The binder covers a surface made mostly of β-strands on its target, a MoaF-like domain-containing protein from Pseudomonadota. It is a 63-residue minibinder that lays two helices across these strands. All structures and changes in binding described here come from computation, not experiment.

Target sequence: MSTPNTSRPLFAGRSFRVDYDGLSAHNIYSEDGKTIRYAIVSGAYAGASGEAQCQWQEVSDGVYAISWQEADGATVVHIDDFIDGRSQAYFTAVDQGFYRMQGPLTELAIQDAQDI

Starting binder: VNFNLLTPNGLIARISAAIERLTREARRAGLSSREDLERLTEQIAQAVRRISLEWYREQGLVQ

Each variant is compared with the template, the best design so far. Mutated residues are always the binder's, and the residues they touch are the target's.

## Variant 1

Leu40 only grazes target Val59, and Val62 rests on Gln96. What do L40A and V62I do together?

Result: The variant scores far above the starting design and becomes the template. Ala40 has no steady contact, Ile62 adds Val94, and binder Leu5 gains contacts with Ala52, Gln53 and Gln69. The added packing may help, but neither mutation can be credited alone.

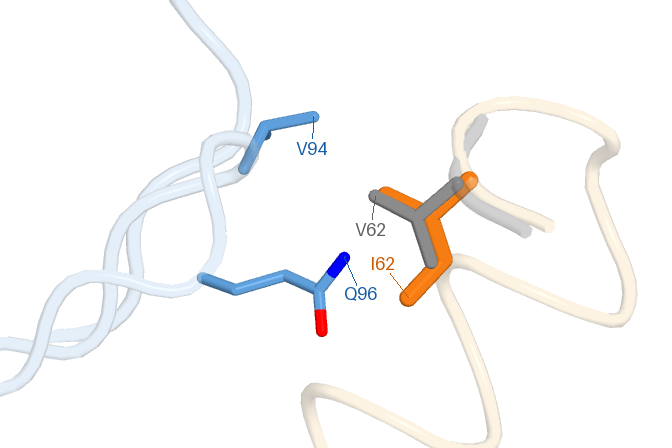
V62I beside target Val94 and Gln96, with the old side chain gray, the new one orange and target residues blue. Each close-up shows one of several predicted models, with close polar atoms joined by dashes; the text counts only contacts that most of the models share.

## Variant 2

Phe3 lies against target Asp72 and Gly73, and Ile19 against Gln57 and Ala65. How do F3Q and I19L fare?

Result: The pair is predicted to be harmless, and the template stays. Gln3 disengages, as does binder Leu5, while Leu19 meets Gln55, Trp56 and Gln57. The new helix contacts may offset the losses.

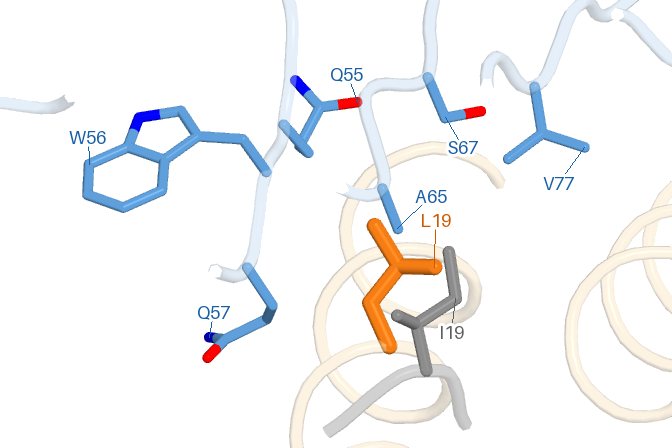
I19L with target Gln55, Trp56, Gln57 and Ala65.

## Variant 3

Tyr56, in helix 2, hydrogen-bonds to the backbone of target Gly73 and Thr92 and touches Ala93 and Val94. What follows from Y56N?

Result: It is predicted to impair binding greatly and is dropped. Asn56 only brushes the target, and the binder shifts position. Asparagine is probably too short to replace the ring's packing and reach the same backbone groups.

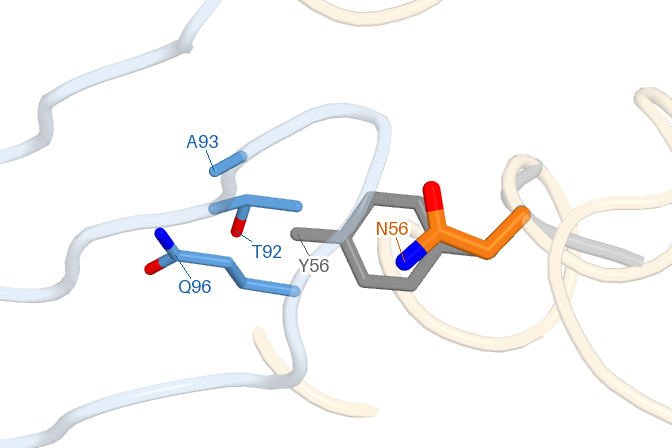
Y56N near target Thr92, Ala93 and Gln96, with the old binder laid onto the new pose.

## Variant 4

Leu6, in the N-terminal loop, contacts target Glu51 and Ala52, while Thr23 in helix 1 contacts Gln57 and Val59. What is the effect of L6W with T23H?

Result: The variant is far inferior by the score and is set aside. It cannot be placed reliably on the target. Either larger ring might crowd the interface.

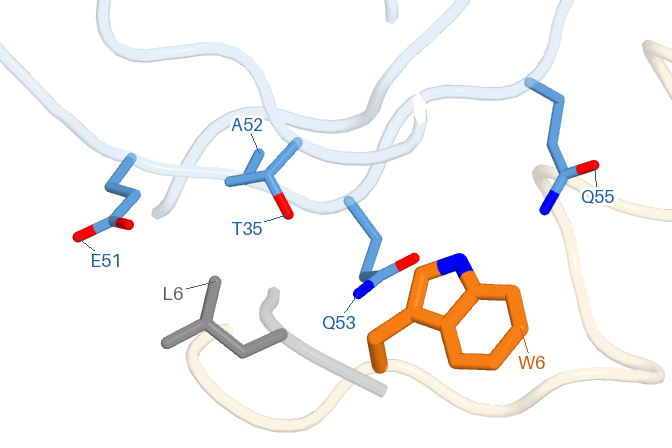
L6W near target Glu51, Ala52 and Gln53, with the variant laid onto the template's pose.

## Variant 5

Leu6 sits on target Glu51 and Ala52, and Arg49 in helix 2 on Phe98. How do L6Y and R49M compare with the template?

Result: They are computed to be strongly unfavorable and are not kept. Met49 still meets Phe98, but Tyr6 finds no lasting partner and binder Leu5 loses its backbone bond to Gln53. An aromatic ring may fit poorly at position 6, though it is never tested alone.

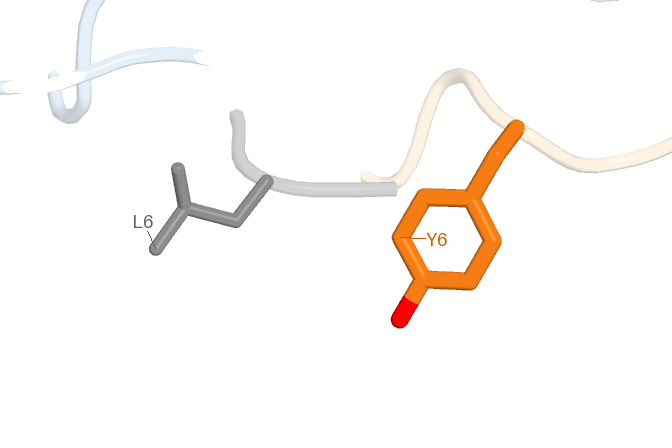
L6Y with the old binder laid onto the new pose and no target residue close enough to draw.

## Variant 6

Leu37, in helix 2, touches target Val63, and Leu61, in the tail, touches Val94. What happens with L37K and L61A?

Result: The pair is predicted to be very harmful, so the template stands. Lys37 lies against Ser60, Ala61 loses contact, and the binder repositions. Giving up two hydrophobic pairings is a plausible cause.

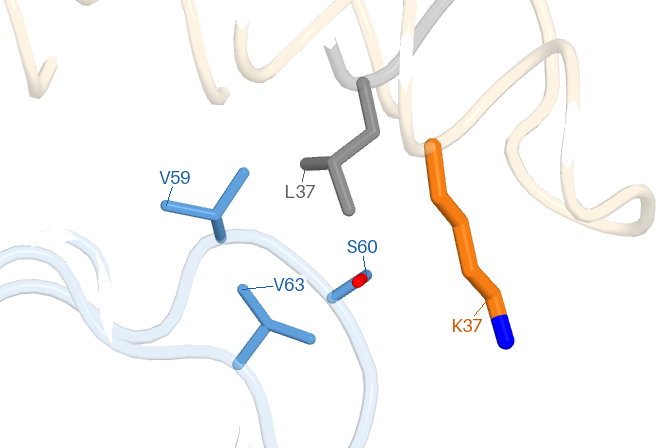
L37K with target Val59, Ser60 and Val63.

## Variant 7

Ile12, in helix 1, rests on target Gln55, Trp68 and Gln69, and Ile44, in helix 2, on Ile79. Where do I12W and I44L rank?

Result: This variant scores far below the template and is discarded. No dependable binding arrangement emerges. Tryptophan may be too bulky, or leucine's different branching may be at fault.

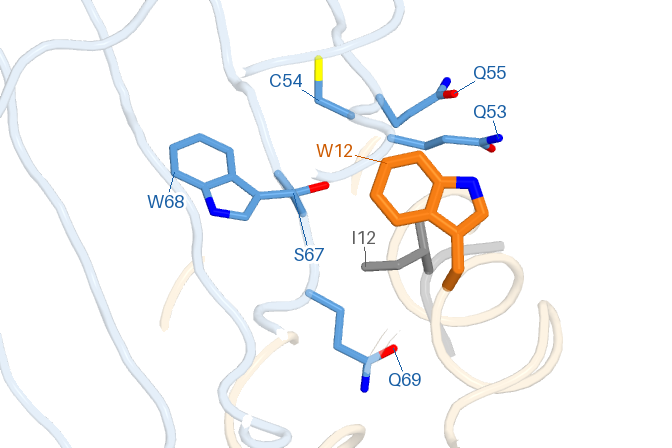
I12W with target Gln55, Trp68 and Gln69.

## Variant 8

Loop residue Asn9 hydrogen-bonds to target Gln69, while Gln46 skims Phe98 and Arg100. What do N9Q and Q46P bring?

Result: They are predicted to impair binding severely and are left behind. Neither new residue holds a contact. Proline lacks a backbone NH and probably distorts the middle of helix 2, and the lost Gln69 bond may add to the cost.

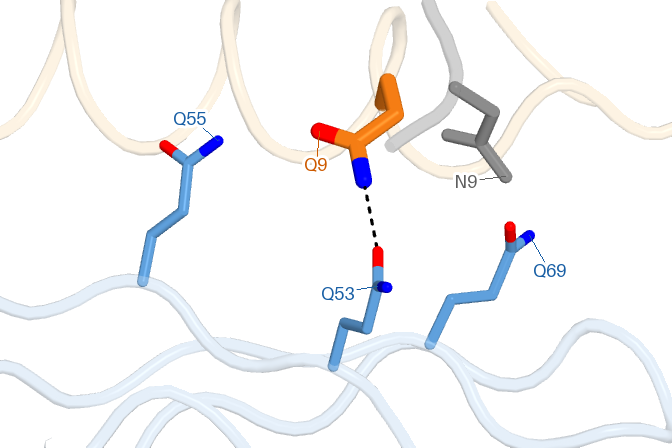
N9Q with target Gln53, Gln55 and Gln69.

## Variant 9

Ile12 contacts target Gln55, Trp68 and Gln69, while Glu20, further along helix 1, hardly reaches Gln57. How do I12H and E20L perform?

Result: The variant is level by the score, leaving the template unchanged. His12 keeps only Gln55, and Leu20 settles against Gln57. A gain at one site may balance a loss at the other.

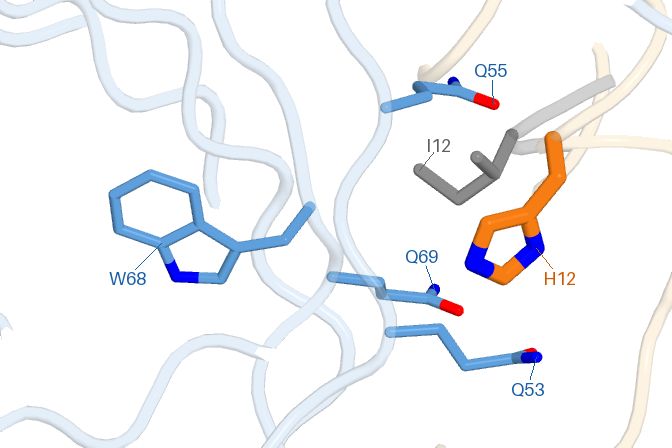
I12H with target Gln53, Gln55, Trp68 and Gln69.

## Variant 10

Leu5 touches target Ala52, Gln69, Glu70 and Ala71, and its backbone pairs with that of Gln53. What does L5M do?

Result: It is computed to be neutral and is not adopted. Met5 makes all the same contacts, as might be expected of a flexible, nonpolar side chain of similar size.

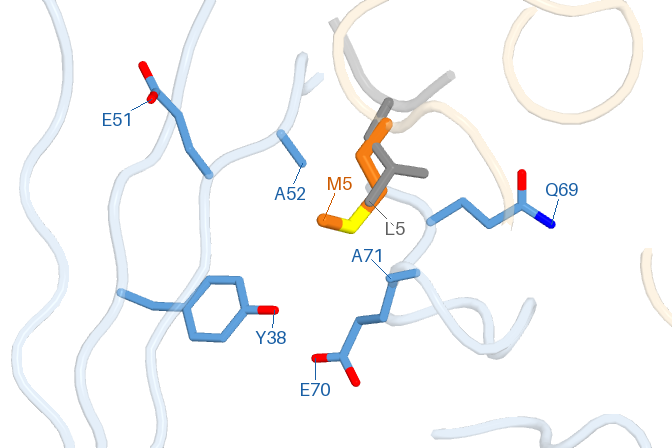
L5M with target Ala52, Gln69, Glu70 and Ala71.

## Variant 11

Val48, midway along helix 2, leans on target Val77. What comes of V48S?

Result: The mutation is predicted to improve binding and enters the template. Ser48 only brushes Thr75, Val77 and Thr92, and two contacts elsewhere are lost, so contacts do not explain the gain. A small polar group may suit the nearby threonines.

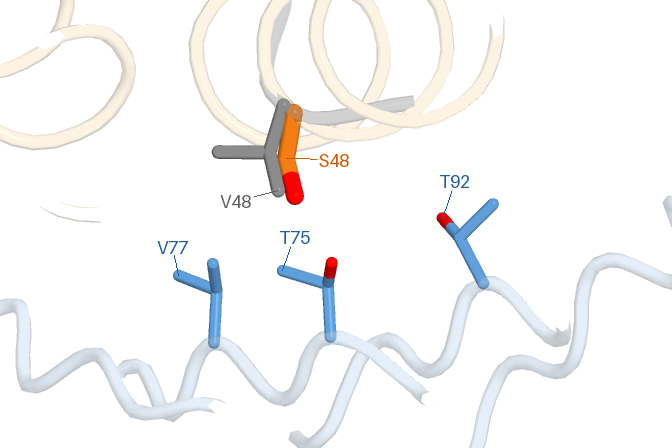
V48S with target Thr75, Val77 and Thr92.

## Variant 12

Leu5 contacts target Ala52, Gln53 and Gln69 through Ala71, while Leu11, early in helix 1, touches Gln69. How do L5K and L11P fare?

Result: The variant is superior by the score and becomes the template. Lys5 lies along Gln53, and Pro11 meets Gln69 and Thr75. Binder Asn2 and Phe3 gain target Ala71, and binder Asn4 bonds to the Glu51 backbone, while binder Leu6 and Asn9 lose earlier contacts. Proline is often tolerated at a helix start, and the pair may reseat the preceding loop.

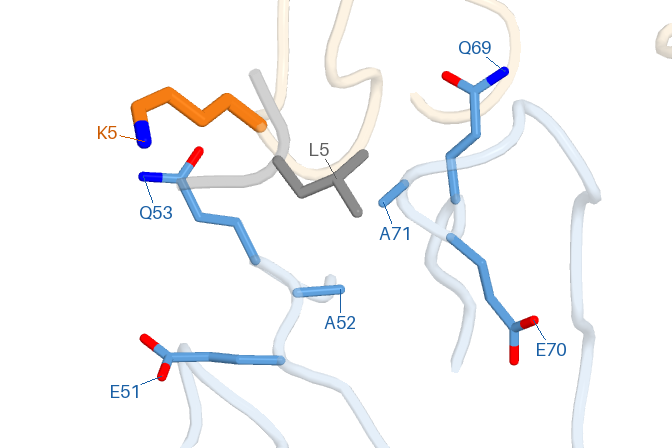
L5K with target Ala52, Gln53, Gln69 and Ala71.

## Variant 13

Phe3 now covers target Gln69 and Ala71 through Gly73, with a backbone bond to Ala71, and Ile44 touches Ile79. What follows from F3R and I44L?

Result: The combination is computed to be highly unfavorable and is dropped. Arg3 loses Asp72 and the backbone bond, while Leu44 keeps Ile79. The missing ring may matter, but I44L, shared with variant 7, is also suspect.

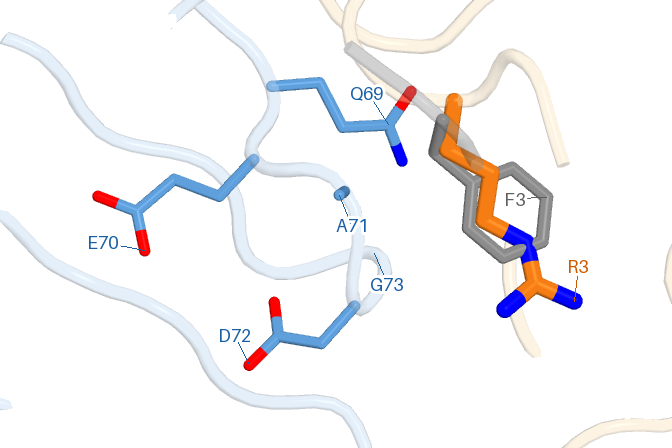
F3R with target Gln69, Ala71, Asp72 and Gly73.

## Variant 14

Phe3 lies on the target loop around Ala71, and Leu31, between the helices, touches Val59 and Ser60. What is the effect of F3Q with L31V?

Result: The pair is predicted to be harmful and is not kept. Gln3 retains only Gln69 and Gly73, and Val31 has no stable partner. Since F3Q is tolerated in variant 2, the cost may come from L31V or from the ring's larger role in this template.

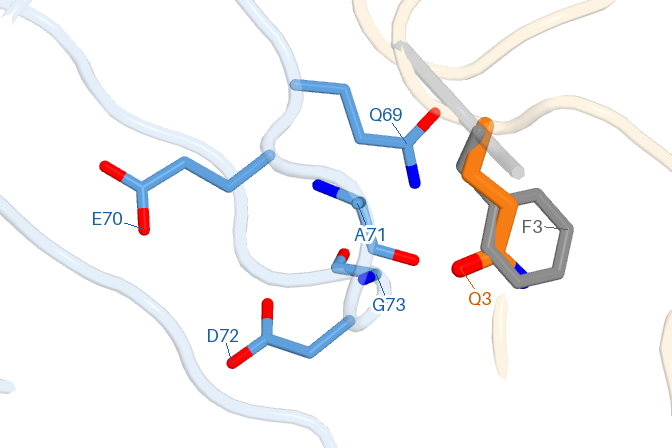
F3Q with target Gln69, Ala71, Asp72 and Gly73.

## Variant 15

Phe3 covers the same target loop, while Asn4 touches Glu51 and Ala52 and bonds to the backbones of Glu51 and Gln53. What do F3Y and N4S do?

Result: The variant scores alongside the template, which stays. Tyr3 preserves every contact, and Ser4 keeps both hydrogen bonds. An aromatic ring followed by a small polar residue appears sufficient.

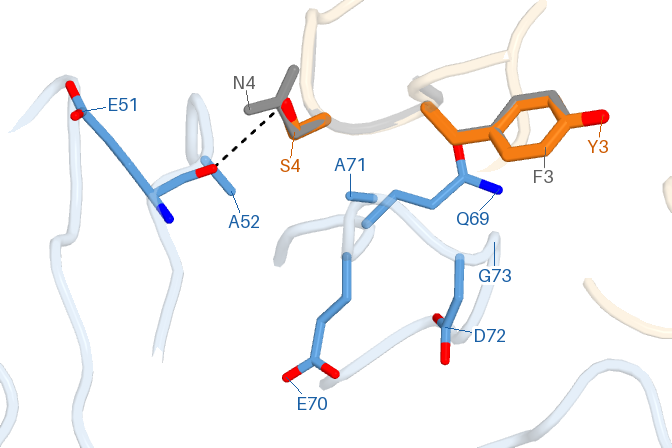
F3Y and N4S with target Glu51, Ala52 and Gln69 through Gly73.

## Variant 16

Ile15, in helix 1, sits against target Thr75. Where does I15F rank?

Result: It scores far below the template and is discarded. Phe15 reaches Val77 as well as Thr75, but binder Ile12, Thr23 and Leu31 each lose a contact. The ring probably wedges helix 1 out of its seat.

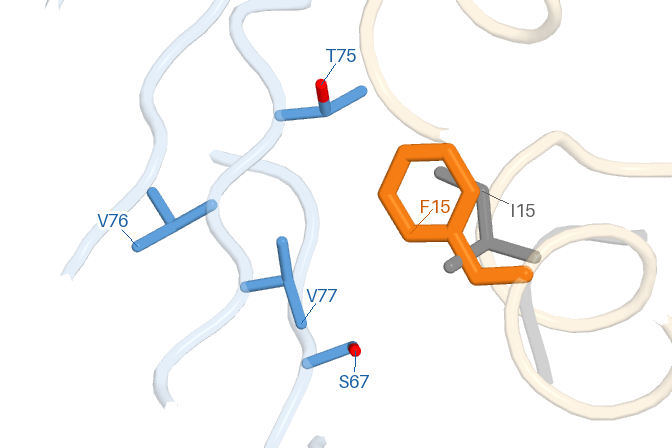
I15F with target Ser67, Thr75 and Val77.

## Variant 17

Ile12 now nestles among target Gln55, Ser67, Trp68, Gln69 and Thr75. What happens with I12Y?

Result: The mutation is predicted to impair binding, so isoleucine stays. Tyr12 contacts Gln53, Cys54, Gln55 and Trp68 and bonds to the Cys54 backbone. However, binder Phe3 and Asn4 lose their backbone pairing with the target, suggesting that the ring displaces the loop.

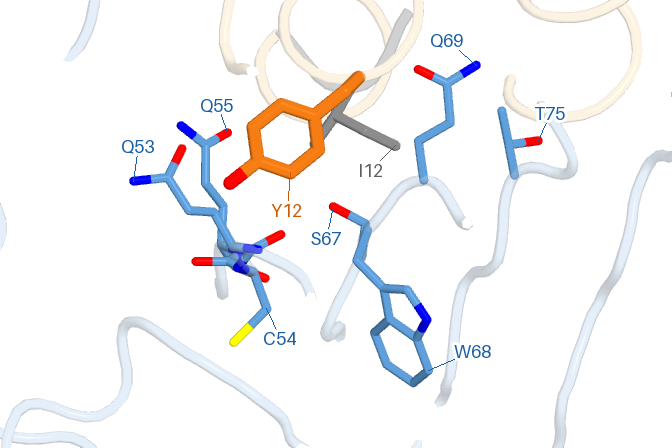
I12Y with target Gln53, Cys54, Gln55 and Trp68.

## Variant 18

Lys5 touches target Gln53, while Ser52 in helix 2 hydrogen-bonds to Thr75 and touches Thr92. How do K5R and S52T perform?

Result: Together they are predicted to be harmless, and the template is unchanged. Both keep the old contacts, and binder Tyr56 adds a bond to the Val94 backbone. Conserving the charge and the hydroxyl likely explains the tie.

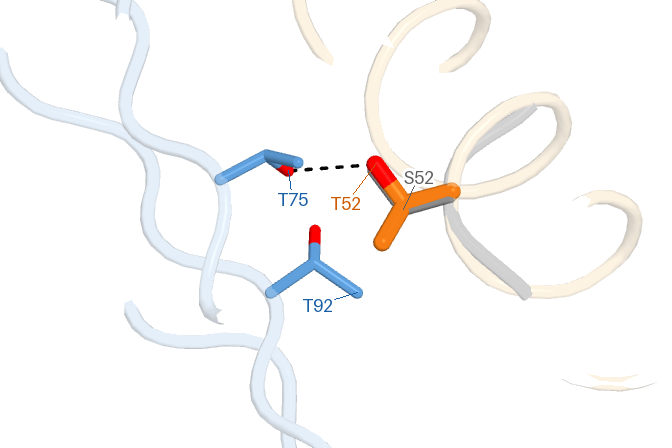
S52T with target Thr75 and Thr92.

## Variant 19

Ser52 bonds to target Thr75 beside Thr92, and Ile62 rests on Val94 and Gln96. What comes of S52L and I62F?

Result: By the score, the variant is far inferior and is not kept. Leu52 touches both threonines but cannot make the hydrogen bond, and Phe62 keeps only Gln96. Binder Pro11 and Ile15 lose Thr75, hinting at crowding by leucine, though neither mutation is isolated.

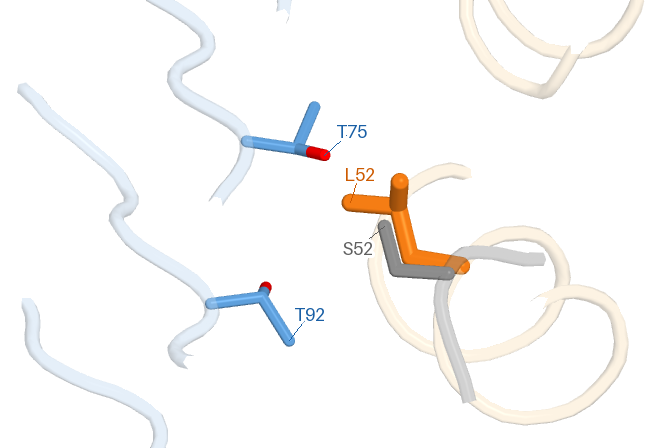
S52L with target Thr75 and Thr92.

## What the predictions favor

The best design is variant 12, which carries L5K, L11P, L40A, V48S and V62I. It scores far above the start, and its interface is predicted with confidence.

Final binder: VNFNKLTPNGPIARISAAIERLTREARRAGLSSREDLERATEQIAQASRRISLEWYREQGLIQ

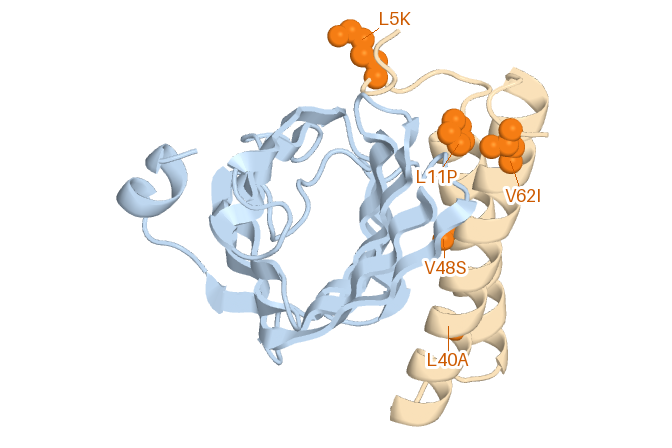
The final complex, with the target pale blue, the binder pale orange and side chains that differ from the start as orange spheres.

The clearest evidence comes from single mutations. The predictions favor tyrosine at binder position 56, where it both packs and bonds to the target backbone, isoleucine over large aromatic rings at 12 and 15, and serine over valine at 48.

Paired mutations suggest an aromatic residue at 3 against the target's Ala71 to Gly73 loop, a small polar residue at 4, and a small hydroxyl side chain at 52 facing target Thr75. They also support Lys5 with Pro11, Ala40 with Ile62, and keeping Leu31, Leu37, Ile44 and Leu61. Binder Arg27 bonds to the target backbone and binder Glu42 forms a salt bridge with target Arg100, but neither is tested.

The predictions argue against bulky rings on helix 1 at 12 and 15 and, less certainly, against aromatics at 6, leucine at 52, a charge at 37 and proline in the middle of helix 2. Overall, they favor compact side chains where the helices meet the strands, since a new contact can cost several neighboring ones.